# Fitting a nanobody to a cyanobacterial response regulator domain

The surface this nanobody covers is built from helices and neighbouring loops, with hydrophobic side chains lying among acidic ones. It belongs to a response regulatory domain-containing protein from Cyanobacteriota. All structures and binding outcomes here are computed predictions, not assay measurements.

Target sequence: MLQDQPLPMATKRVLIIDDEPDVRAVVQGCLEELGGWNVVTAASGHEGLAKVMAEQPDGIVLDVMMPGMDGFAFLRELRKRPEGRSIPVVLLTAKINPTDPQVLLELRIKGIISKPFDPFTLSDQIAYCLGWEIETY

Starting nanobody: DVQLVESGGGLVQAGGSLRLSCAASGFIPNVAGAYWGRQAPGKGREWVSGILLKSGIPAYASSVKGRFTISRDNAKNTLYLQMNNLKPEDTALYYCARAPPRRYGKDYWGQGTQVTVSS

Numbering is sequential along each chain and follows no antibody scheme. At the start, binder Y35 and L52 meet target F120, CDR2 hydrogen-bonds to target E33, and R102 in CDR3 pairs with target D124. Each candidate is made from, and compared with, the best design so far, called the template.

## The rim and the floor of the interface

The first candidate combines I57E in CDR2 with Y104H in CDR3, and it ranks lower. I57 rests against target V26, whereas glutamate finds no lasting partner. Y104 lies against target Y137, which histidine only grazes. Either lost contact could explain the drop, and the template stays as it is.

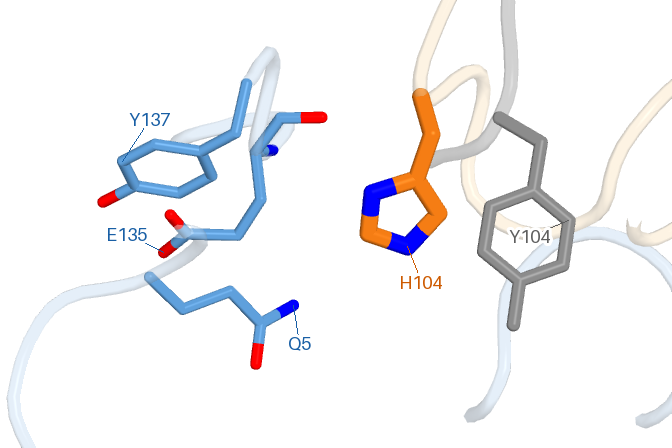
Y104H near target Q5, E135 and Y137, with the old side chain in gray, the new one in orange and target residues in blue. Here and below, any dashes link polar atoms that lie close in one sampled model; a bond that most other predictions lack is treated as absent in the text.

G33I, in CDR1, is predicted to weaken binding. Isoleucine packs against target L34 and F120, which glycine hardly reaches, but the nanobody shifts. Although binder A59 gains F120, Y35 loses it, and framework W47 leaves target D118 and P119. The added bulk seems to displace existing contacts.

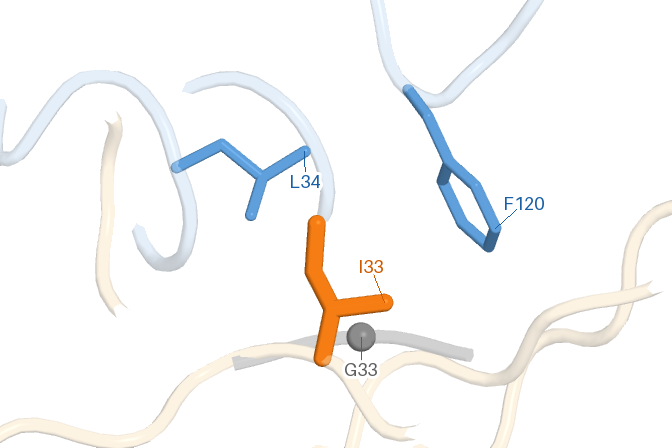
G33I beside target L34 and F120.

## CDR3 at the end of a target helix

With P101L and R103K, both in CDR3, computed binding goes up. Proline only brushes target E33 and L34, while leucine settles onto L34, and neighbouring binder R102 gains contact with target G35. Lysine gives up the packing and backbone hydrogen bond that R103 has with target Y137. The new leucine pairing is a plausible source of the gain, though neither change is tested alone. This candidate becomes the template.

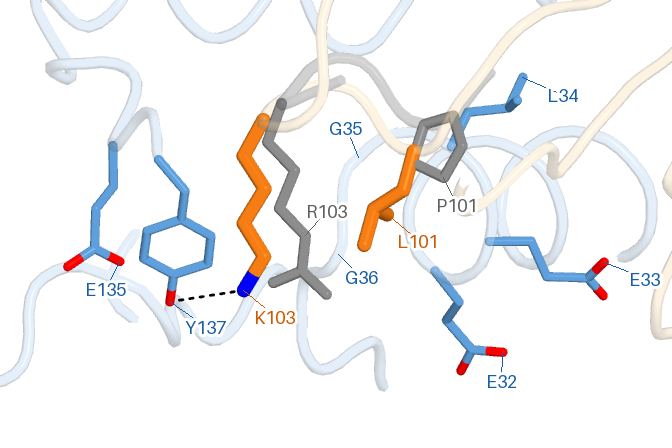
P101L and R103K with target residues E32 to G36, E135 and Y137.

Pairing L53H in CDR2 with R102S in CDR3 ranks far lower. Position 53 skims target E33 with either side chain. R102, however, forms a salt bridge with target D124, lies against G35, D124 and I134, and shares a backbone hydrogen bond with L34. Serine offers only a hydrogen bond to D124. Binder W47 and L52 also lose some packing, while A99 gains target F120. Losing arginine looks costly, but the histidine may contribute.

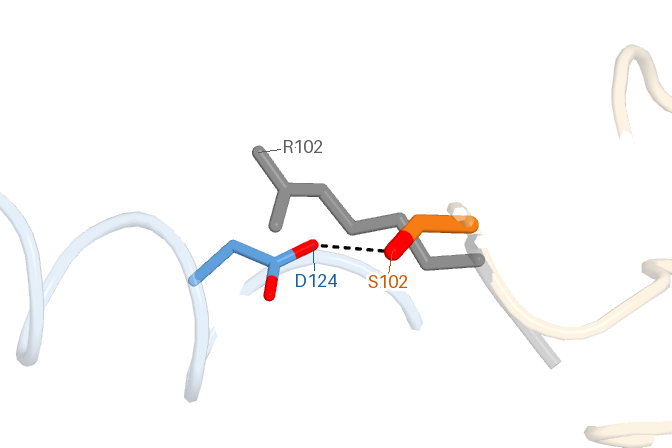
R102S and target D124, with the old binder laid onto the new pose.

## Around target F120 and L34

L52H, in CDR2, lowers computed binding. Leucine spans target G29, C30, E33, L34 and F120, linking a helix to the nearby loop. With histidine the nanobody adopts a different pose, in which the new ring meets target F120, T121 and Y137 and hydrogen-bonds to D124. A polar ring is probably a poor match for the largely nonpolar site that leucine fills.

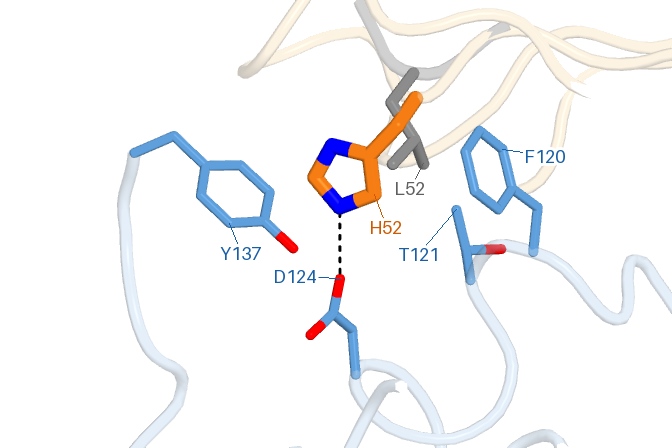
L52H with target F120, T121, D124 and Y137, the old binder superimposed on the new pose.

Y35D, in CDR1, is predicted to weaken binding greatly. Aspartate still touches target F120, but it replaces a broad aromatic face with a negative charge close to target D118. Both the missing ring and charge repulsion are likely penalties.

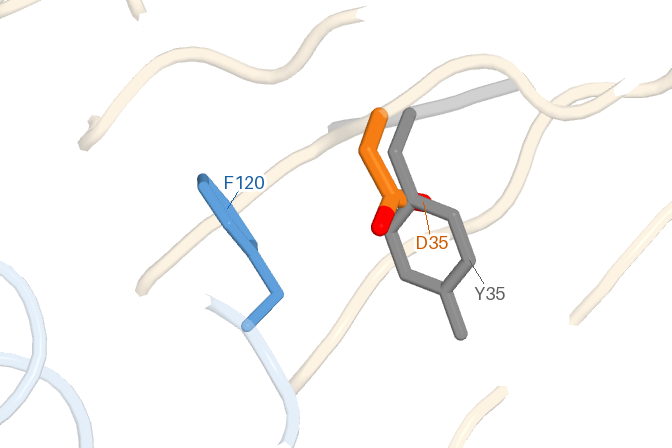
Y35D next to target F120.

At the same position, Y35F leaves computed binding about level. Phenylalanine meets target F120 as tyrosine does, and binder R102 trades packing on target G35 for L34. This suggests that the ring matters and its hydroxyl is dispensable. The template keeps tyrosine.

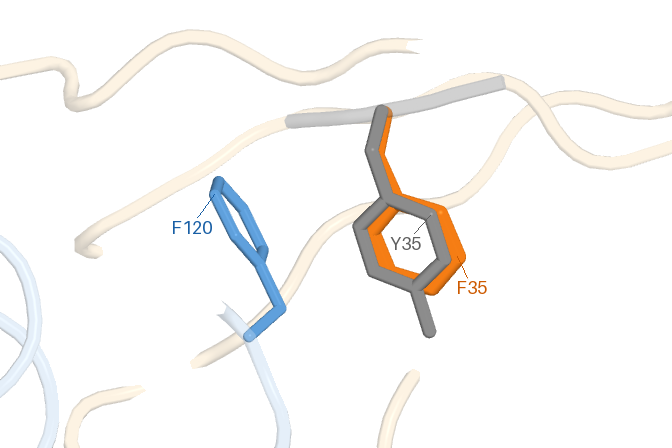
Y35F next to target F120.

A32Y, also in CDR1, ranks far lower. Alanine sits at the edge of contact with target E33 and L34. The tyrosine candidate cannot be placed reliably on the target, so there are no trustworthy contacts to explain the drop.

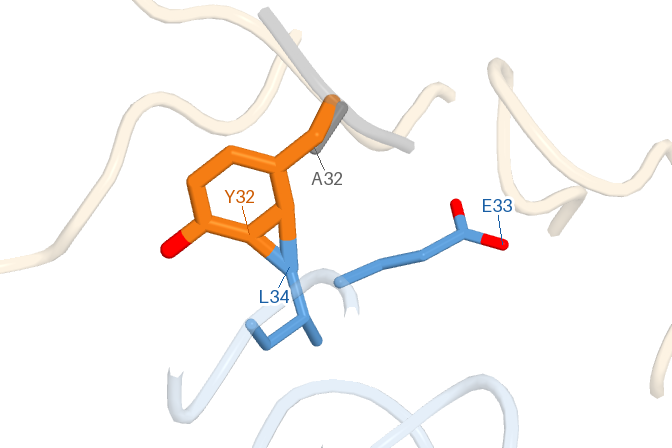
A32Y with target E33 and L34.

## Along CDR2 and CDR3

P58I, in CDR2, is predicted to strengthen binding. Proline makes only glancing contact with target V26, isoleucine has no consistent target partner, and binder A59 loses its packing on V26. These contacts do not explain the gain. Removing proline's backbone constraint might help the loop settle, but that is conjecture. P58I joins P101L and R103K in the template.

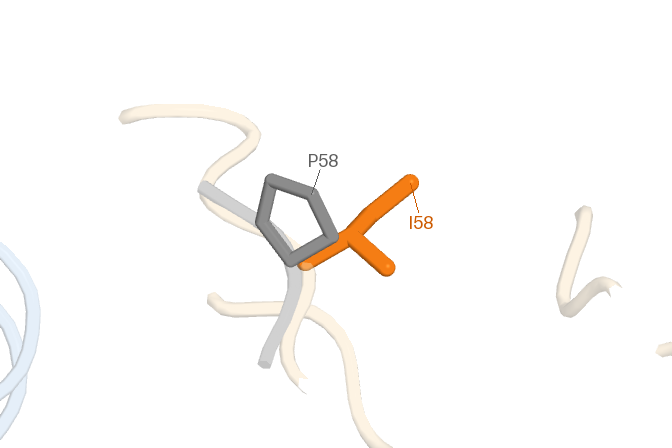
P58I, with no target residue close enough to be drawn.

Made alone in CDR3, R102S sends computed binding down. Serine preserves the backbone hydrogen bond to target L34, but loses the salt bridge to D124 and the packing against G35 and I134. This isolates the value of arginine, whose length and positive charge appear to supply what the backbone bond cannot.

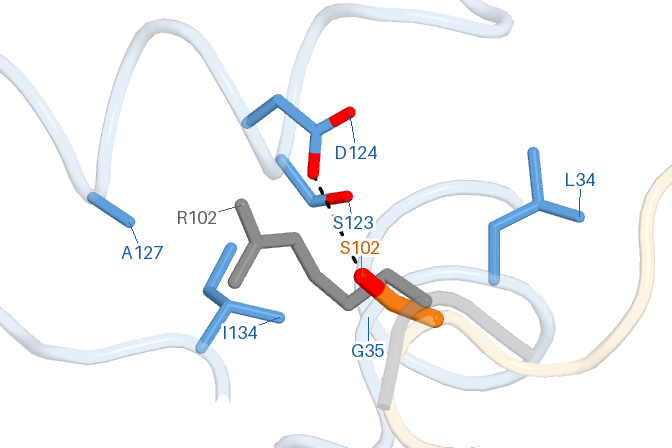
R102S among target L34, G35, S123, D124, A127 and I134.

Nearby in CDR3, P100V ranks about the same as the template. Both proline and valine merely brush target L34. Binder A99 picks up contact with target F120 to no evident benefit, and the change is not kept.

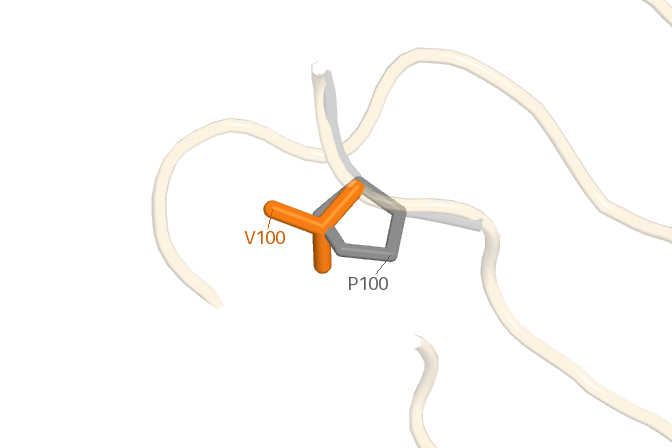
P100V, with no target residue near enough to show.

## CDR1 and the neighbouring loops

A32R, in CDR1, leaves predicted binding essentially unchanged. Unlike alanine, arginine lies along target E33 and hydrogen-bonds to its backbone. The cost of ordering and desolvating a long charged side chain may cancel that gain. Since arginine is tolerated, the earlier result with tyrosine may reflect ring shape more than size. Alanine stays.

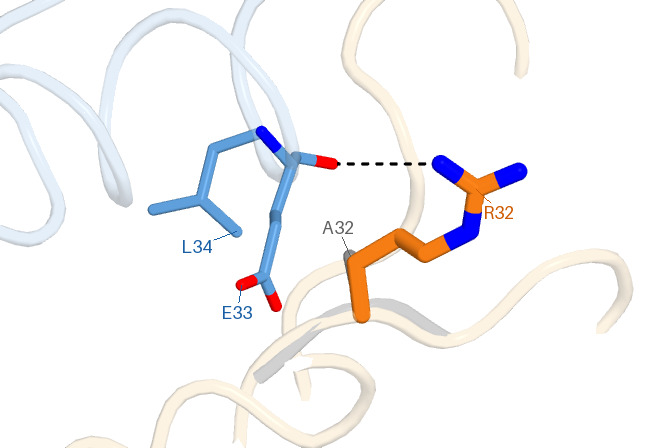
A32R beside target E33 and L34.

When I51Y in CDR2 accompanies L101H in CDR3, computed binding falls. Position 51 scarcely reaches target F120 before or after. Histidine at 101 loses leucine's packing on target L34, and binder R102 slips off target G35 and I134. New contacts from binder A99 and R102 to target F120 do not compensate. The result fits a preference for a hydrophobic residue at 101, although I51Y could share the responsibility.

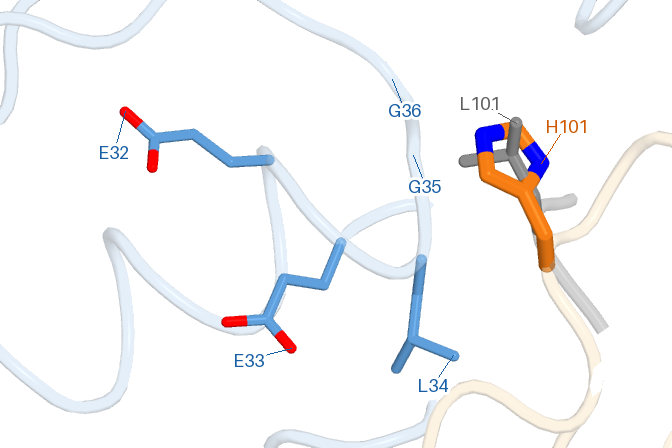
L101H alongside target residues E32 to G36.

The candidate carrying Y35G in CDR1 and G105Q in CDR3 ranks far lower. Glycine at 35 makes little contact with target F120, and binder W47 and L52 lose that ring too, even as A99 gains it. Position 105 goes from grazing target T136 to having no stable contact. Disrupted packing around F120 is the likelier cause, though the two changes are not separated.

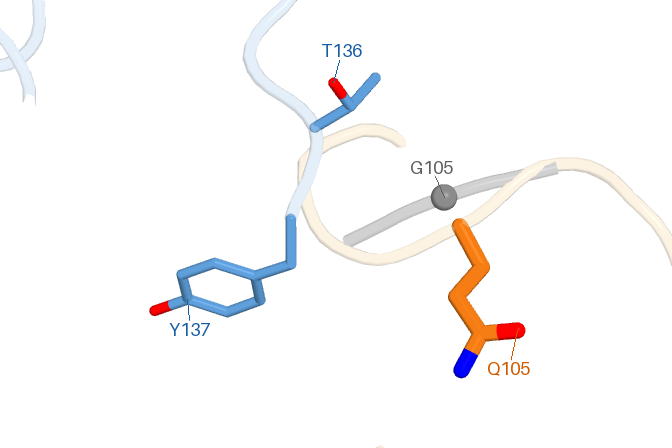
G105Q near target T136 and Y137.

A34M in CDR1, together with P100V in CDR3, has no clear effect on computed binding. Binder position 34 remains on the fringe of target F120, and position 100 on the fringe of target L34. As with P100V alone, binder A99 gains contact with F120. The larger methionine apparently adds no useful interface, and neither change is carried forward.

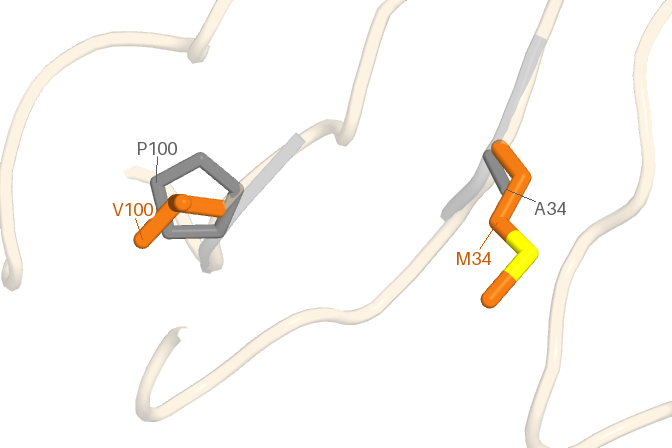
A34M and P100V, with no target residue close enough to be drawn.

## What this surface asks of a binder

The best design carries P58I, P101L and R103K. It ranks far higher than the starting nanobody, and its interface is predicted with confidence.

Final nanobody: DVQLVESGGGLVQAGGSLRLSCAASGFIPNVAGAYWGRQAPGKGREWVSGILLKSGIIAYASSVKGRFTISRDNAKNTLYLQMNNLKPEDTALYYCARAPLRKYGKDYWGQGTQVTVSS

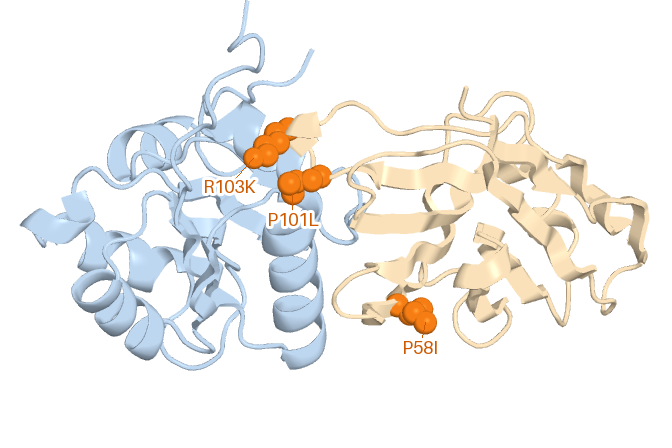
The whole final complex, with the target in pale blue, the binder in pale orange and the side chains that differ from the start as orange spheres.

The predictions favor a hydrophobic centre over target F120 and L34. On the binder, that means an aromatic ring at 35, either tyrosine or phenylalanine, and leucine at 52, with W47 covering target D118, P119 and F120. Leucine at 101 appears to extend this patch, although it is only ever changed alongside another residue.

Around that centre, the models favor arginine at binder position 102 to reach target D124. Binder K54 and S55 hydrogen-bond to target E33, but like W47 they are never varied. Isoleucine is preferred to proline at 58, for reasons the contacts do not reveal.

The predictions argue against an acidic residue at binder position 35, histidine at 52, serine at 102, isoleucine at 33 and tyrosine at 32. Paired changes also cast doubt on glycine at 35 and histidine at 101. An extra contact does not by itself raise computed binding here, so preserving the packing around target F120 and L34 comes first.